Engineer: What surface does this nanobody cover on its target, a DUF4258 domain-containing protein from Bdellovibrionales?

Target: MPIKKVTVIQDVITALEGGALIPSKHALLQMKERNIDLSDVEEAVYRAVREEQKDSLTEQGMDWKYAIRGMNDNGDKDLRLVVVYLDAPKMLLVTAIDKNK

Starting nanobody: EVQLVESGGGTVQPGGSLRLSCEVSGTDFYYLPVGWDRQAPGKQRELVATISAFGRTTYADSVKGRFAISRDKDKNTVYLEMNNLKPEDTAVYYCDVSRAPEDGYTLRHSWGQGTQVTVSS

Computed backbone of the complex, before any changes:
């Protein structure tokens, strides 16, 4: 069982601000289907709290997928974002779901 | 499949300016992070500038203050404005798009054929 990171929110903010938060193809398709803009994701990151019960292992069991939850500025979207650490300082956004839908 | 077409290269005198363009096509992934790399003859390929999906930019120290990267989402195009060009900027410039494969966590890079920039008197 890989050790879970405890600084996930800070690390996502750092990756976002440093240009190192990268959306996956899957996340982009989900966002398109659900009318989630990248601005919604950015706004949600700054409001996010950990949703630890939704963390899961990657398919290979070598890393954690970390869930965070936050609202956009307008308050009409309540996003679950799932991220994976890549080679530092990069992070991959693998899931973006609007829980209001 | 993502397709990339670089353009805007040419020959300029030291102190001159060029604007490179990278048109991204073959998909609706115009939110992809894009970078510009360059490679001079006999040198290793180096990253010059990046723009993230979220609009955040980074620059190599050697070009900071002289180059500016930007994106036009409506045209699926990324630009590199190069000012105060120096002979050491001579290289082939490549547009570099990063994406994760659907079932992996390793980034894959795609790039085009490149565009030549030559700075000489």
């Amino acid at each position: 069982m890989p050790i879970k990171k405890v600084t996930v929110i800070q690390d996502v903010i750092t990756a976002l601000e440093g240009g190192a938060l990268i959306p996956s193809k899957h996340a982009l398709l989900q966002m398109k289907e659900r009318n989630i803009d990248l601005s919604d994701v950015e706004e949600a990151v700054y409001r996010a709290v950990r949703e630890e019960q939704k963390d899961s292992l990657t398919e290979q069991g070598m890393d954690w997928k970390y869930a965070i939850r936050g609202m956009n500025d307008n308050g009409d979207k309540d996003l679950r974002l799932v991220v994976v650490y890549l080679d530092a300082p990069k992070m991959l956004l693998v899931t973006a779901i609007d829980k209001n839908k | 499949e993502v397709q990339l077409v670089e353009s805007g290269g040419g020959t300029v005198q030291p102190g001159g300016s060029l604007r490179l363009s990278c048109e991204v096509s073959g998909t609706d992934f115009y939110y992809l992070p894009v970078g510009w790399d360059r490679q001079a003859p006999g040198k290793q390929r180096e990253l010059v500038a990046t723009i993230s999906a979220f609009g955040r930019t980074t620059y190599a120290d050697s070009v900071k203050g002289r180059f500016a990267i930007s994106r036009d989402k409506d045209k699926n195009t990324v630009y590199l404005e190069m000012n105060n060009l120096k002979p050491e900027d001579t290289a082939v410039y490549y547009c570099d798009v990063s994406r994760a494969p659907e079932d992996g966590y390793t980034l894959r890079h795609s790039w085009g054929q490149g565009t030549q920039v030559t700075v000489s008197s």

Analyst: It covers adjoining helices and strands, where hydrophobic side chains lie among charged ones. CDR1 and CDR2 sit mainly against the helices, and CDR3 reaches across the strands. Numbering is sequential along each chain, with no antibody scheme. All structures and binding effects here, however plausible, are computed rather than measured.

Engineer: What do the binder mutations R56F and S98L do?

Analyst: The modelled interface improves, and this candidate becomes the working design. In CDR2, R56 touches target G19, forms a salt bridge with E42 and hydrogen-bonds to Y46; F56 instead lies against target L16, E17 and E42. In CDR3, L98 reaches target I22 and K90 where serine has no stable partner, though binder A100 leaves target L92. Added hydrophobic burial probably helps, but neither mutation can be credited alone.

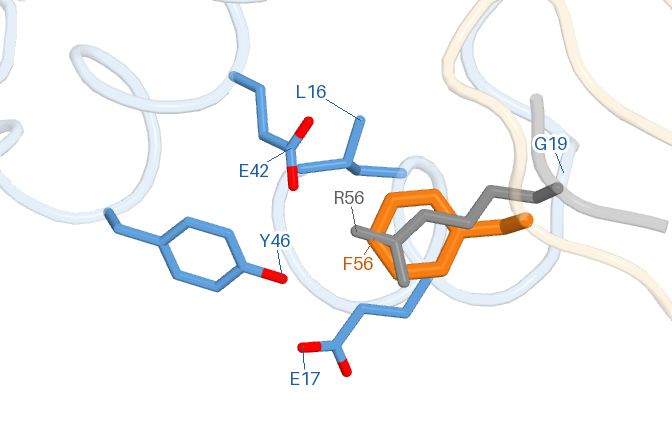
R56F, with the old side chain gray, the new one orange, and target L16, E17, G19, E42 and Y46 blue. These views use one predicted model apiece and draw its polar contacts as dashes; the text goes by what most predictions agree on, which may be fewer bonds.

Engineer: What about F54M in CDR2?

Analyst: It is predicted to be severely damaging. F54 nestles among target L16, L21, L38 and V41, and methionine loses L21. This hydrophobic patch seems to prefer a broad, rigid ring to a flexible chain.

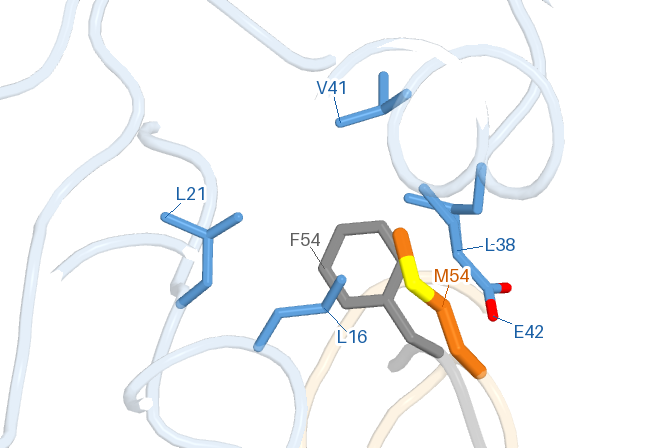
F54M among target L16, L21, L38 and V41.

Engineer: And Y31W with F56L?

Analyst: The modelled interface deteriorates. In CDR1, W31 keeps tyrosine's contacts with target L28 and L38, but L56 retains only target E17. Binder L98 also loses target K90, and binder E102 loses target K25. Reduced coverage at position 56 is a plausible cause, though tryptophan may contribute.

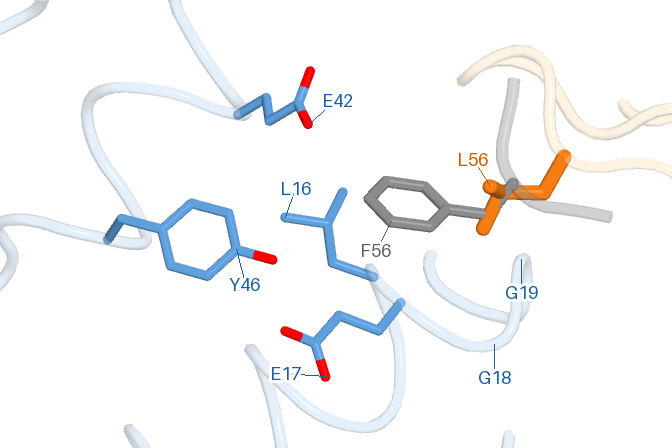
F56L near target L16, E17 and E42.

Engineer: How does S52H with L107Q fare?

Analyst: The pair is predicted to be highly damaging. Binder S52 normally rests against target G19, and L107 in CDR3 against target I22, L86 and K90. The candidate cannot be placed reliably, so crowding by histidine and lost hydrophobic packing with glutamine are only possibilities.

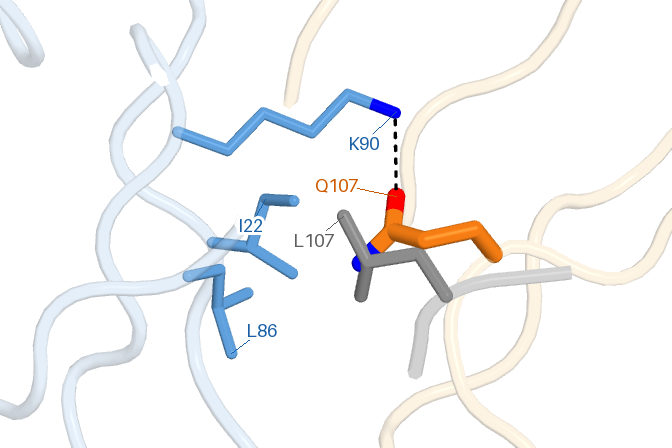
L107Q with target I22, L86 and K90.

Engineer: What does S52D do alone?

Analyst: The modelled interface deteriorates. Both side chains touch target G19, so the contacts offer no explanation. Perhaps a charge is costly to bury so near the target's backbone.

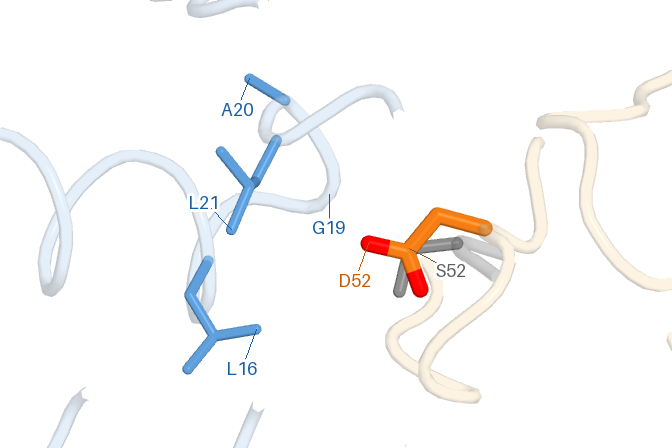
S52D beside target L16, G19, A20 and L21.

Engineer: Suppose F56I is combined with L107Y?

Analyst: That is predicted to be damaging. I56 touches target G19 in place of L16, E17 and E42, while Y107 keeps target L86 and K90 but loses I22. Either loss could matter, and both suggest that shape counts alongside hydrophobicity.

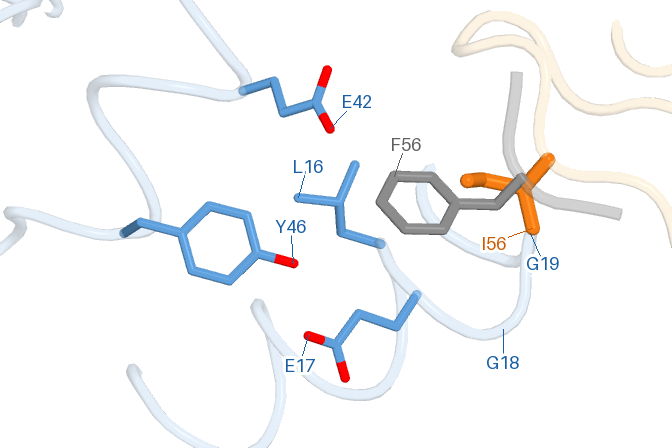
F56I near target L16, E17, G19 and E42.

Engineer: What happens with F54D?

Analyst: The modelled interface deteriorates sharply, and no dependable binding arrangement emerges. Aspartate removes the ring from target L16, L21, L38 and V41, nonpolar residues that would probably do little to stabilize its charge.

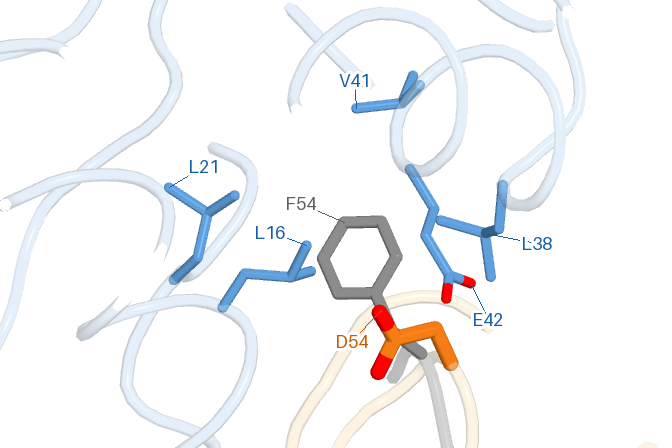
F54D, overlaid on the working design's pose, with target L16, L21, L38 and V41.

Engineer: And P101V with L107R, both in CDR3?

Analyst: They are predicted to be very damaging. In the working design, P101 touches target L92, and L107 covers target I22, L86 and K90; the new contacts are uncertain. Arginine would bring positive charge to a hydrophobic site beside a lysine, and removing proline could also reshape the loop.

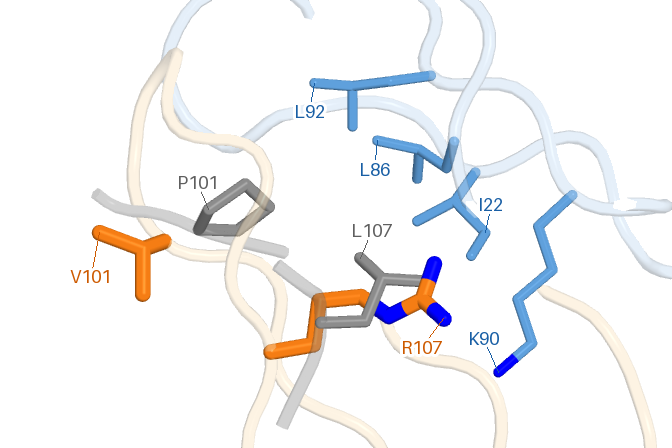
L107R and P101V with target I22, L86, K90 and L92.

Engineer: How about Y30V with F54R?

Analyst: The modelled interface deteriorates greatly, leaving the nanobody's placement unresolved. Binder Y30 ordinarily leans on target L38, part of the patch holding binder F54. Arginine probably suits that patch poorly, as aspartate does, though the effect of losing the tyrosine cannot be separated out.

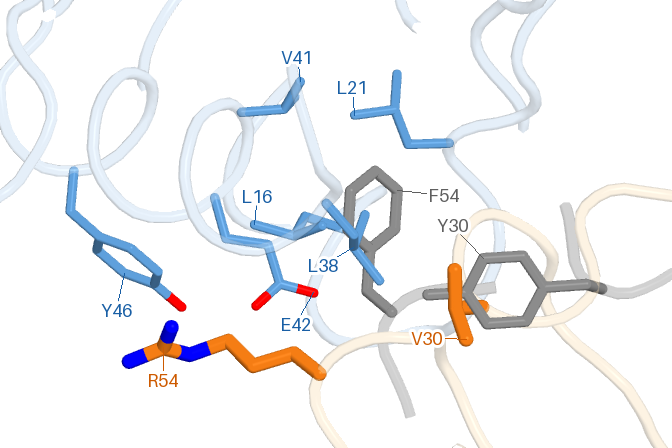
F54R and Y30V with target L16, L21, L38 and V41.

Engineer: What comes of D28Q with L107N?

Analyst: This candidate is predicted to be strongly damaging, with no trustworthy bound position. Binder D28 has no persistent contact in the working design, so suspicion falls on replacing the leucine against target I22, L86 and K90 with polar asparagine. That remains an inference from a paired change.

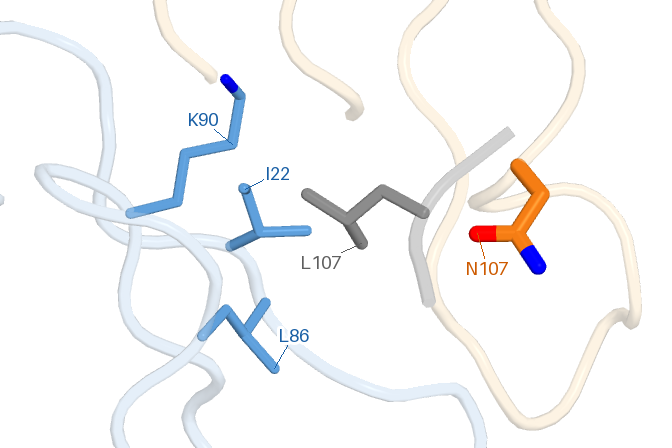
L107N, overlaid on the working design's pose, with target I22, L86 and K90.

Engineer: What about P33S in CDR1?

Analyst: It is predicted to be advantageous and joins the working design. Proline sits against target I22, whereas serine only grazes target G19 and I22. The contacts do not explain the gain; a freer backbone might let neighboring residues settle better.

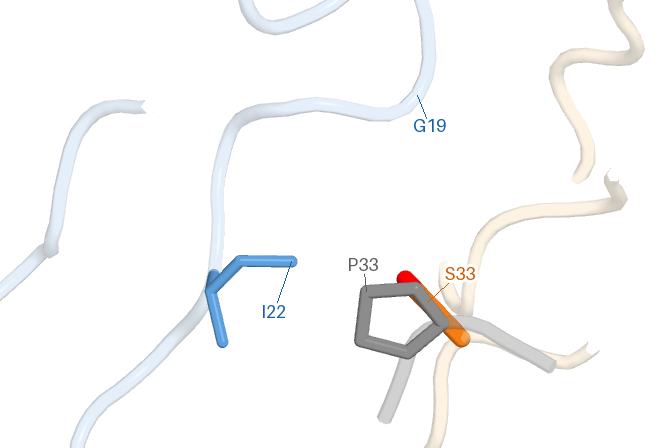
P33S beside target G19 and I22.

Engineer: And R108V in CDR3?

Analyst: It is predicted to be tolerated, but is not carried forward. Neither side chain engages the target consistently, which fits a neutral result, although binder Y31 loses its contact with target K32.

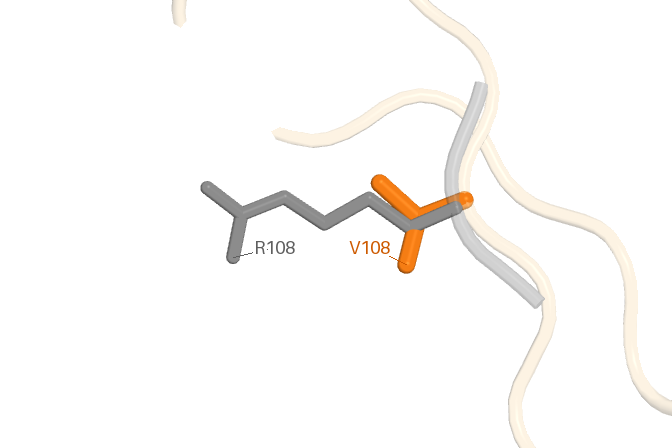
R108V, with no target residue close enough to draw.

Engineer: How does S52D behave alongside L98P?

Analyst: The modelled interface deteriorates severely, and the new contacts cannot be assigned. S52D, beside target G19, is unfavorable alone in the earlier working design. Proline may compound that by removing leucine's packing against target I22 and K90 and distorting the base of CDR3.

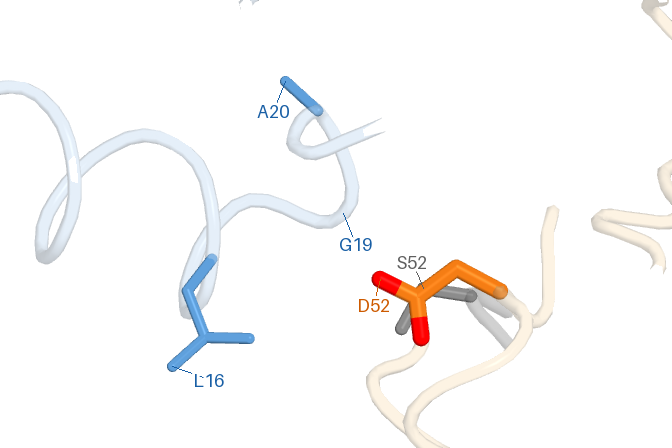
S52D near target L16, G19 and A20.

Engineer: What do P101E and G104S do together?

Analyst: The modelled interface improves, and both enter the working design. Binder P101 touches target L92 and binder G104 brushes it, yet neither replacement holds a lasting contact. Meanwhile binder F54 gains target E42. The benefit may be indirect, through loop shape or charge, and cannot be assigned to either mutation.

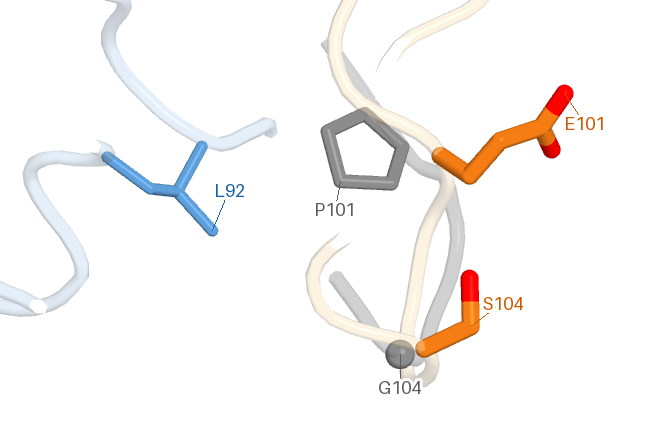
P101E and G104S with target L92.

Engineer: And Y105L with T106G?

Analyst: The modelled interface is essentially unchanged, so the working design stays. In CDR3, Y105 spans target T58, V84, L92 and V94; leucine keeps T58 and L92, which apparently suffices. Binder position 106 has no regular partner either way.

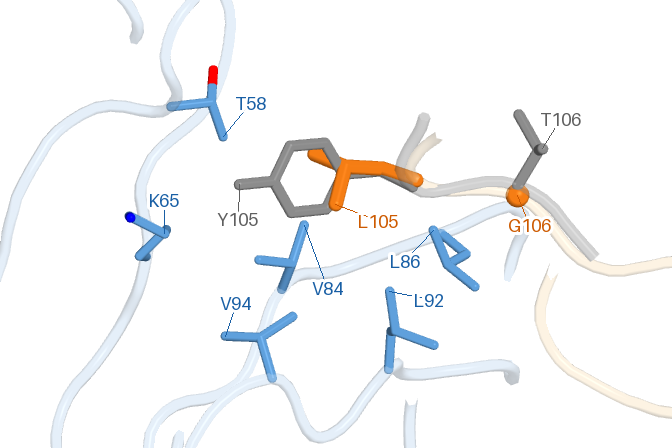
Y105L and T106G with target T58, V84, L92 and V94.

Engineer: What about Y105E?

Analyst: It is predicted to be damaging. Tyrosine's packing gives way to glancing contact with target T58, L86 and L92, and binder A100 loses target S24. This strand surface seems to accept aromatic or aliphatic side chains more readily than a carboxylate.

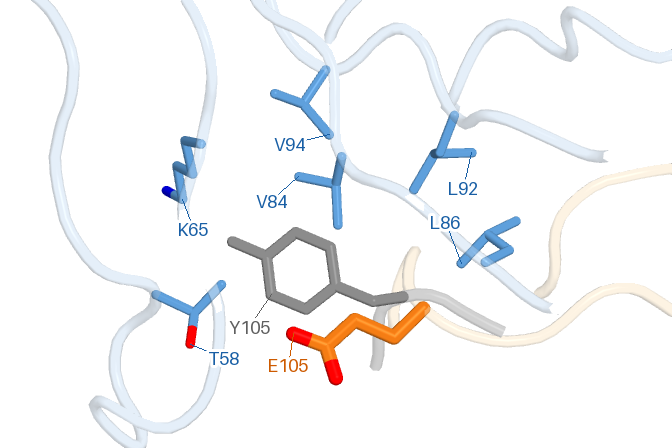
Y105E with target T58, V84, L86, L92 and V94.

Engineer: How does A53L with Y105L compare?

Analyst: The pair is predicted to be tolerated and is not adopted. Binder A53 only skims target L38, whereas L53 settles against target P23 and L38, and binder S33 gains a hydrogen bond to the target's G19 backbone. However, L105 again gives up target V84 and V94, and binder L98 loses target K90. Gains and losses may cancel.

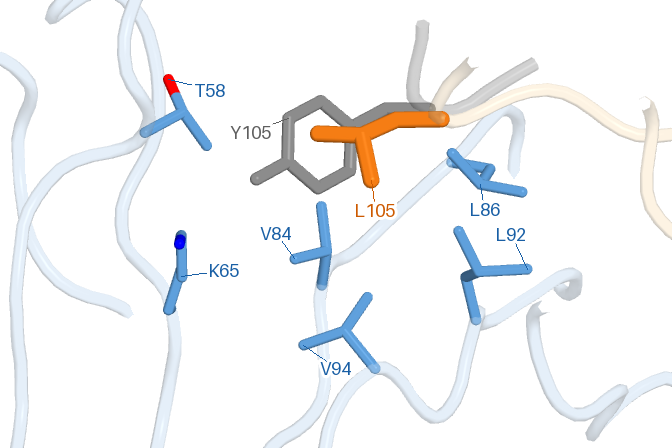
Y105L near target T58, V84, L92 and V94.

Engineer: And L98A with E102Q?

Analyst: The modelled interface deteriorates. Alanine no longer reaches target I22 and K90. Glutamine loses E102's salt bridge to target K25, only brushing target S24, K25 and H26. Binder F54 gains target P23, but binder D28 loses its salt bridge to target K32, and binder Y30 leaves target L38. Lost packing and lost charge pairing could both contribute.

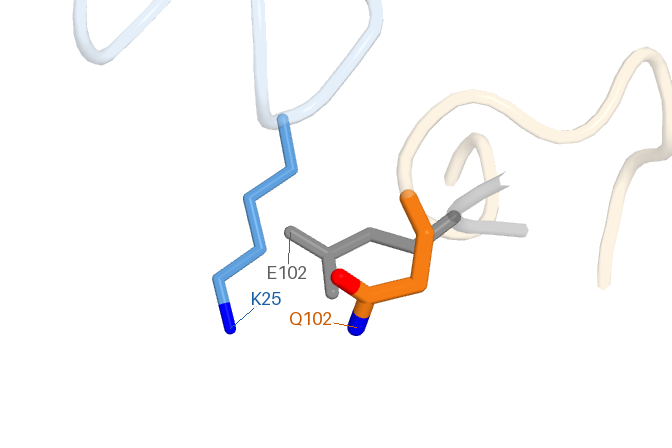
E102Q beside target K25.

Engineer: Which design is best overall?

Analyst: The one carrying P33S, R56F, S98L, P101E and G104S. Its modelled interface improves greatly over the start, though confidence in that interface is moderate.

Final nanobody: EVQLVESGGGTVQPGGSLRLSCEVSGTDFYYLSVGWDRQAPGKQRELVATISAFGFTTYADSVKGRFAISRDKDKNTVYLEMNNLKPEDTAVYYCDVLRAEEDSYTLRHSWGQGTQVTVSS

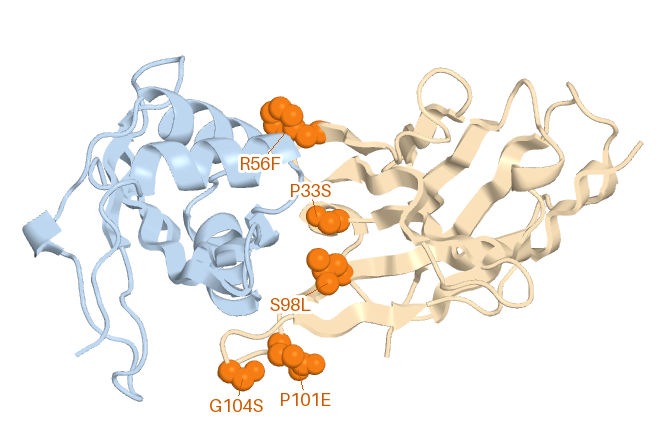
The final complex, with the target pale blue, the binder pale orange and side chains differing from the start as orange spheres.

Engineer: So what does this target want from a binder?

Analyst: The predictions favor well-fitted hydrophobic side chains on both helices and strands. The clearest case is binder F54, whose ring sits among target L16, L21, L38 and V41. Paired mutations also support phenylalanine at binder 56, against target L16, E17 and E42, and leucines at binder 98 and 107, around target I22 and K90. Binder 105 accepts tyrosine or leucine over target L92.

Around that core, the favored design keeps Y30 and Y31 against target L38, and acidic D28 and E102 opposite target K32 and K25. Serine is preferred to proline at binder 33, and E101 with S104 is favored despite lacking stable contacts. On the binder, the predictions argue against methionine or charge at 54, aspartate at 52 and glutamate at 105, and, less directly, against aliphatic replacements at 56, alanine or proline at 98, and polar or charged side chains at 107.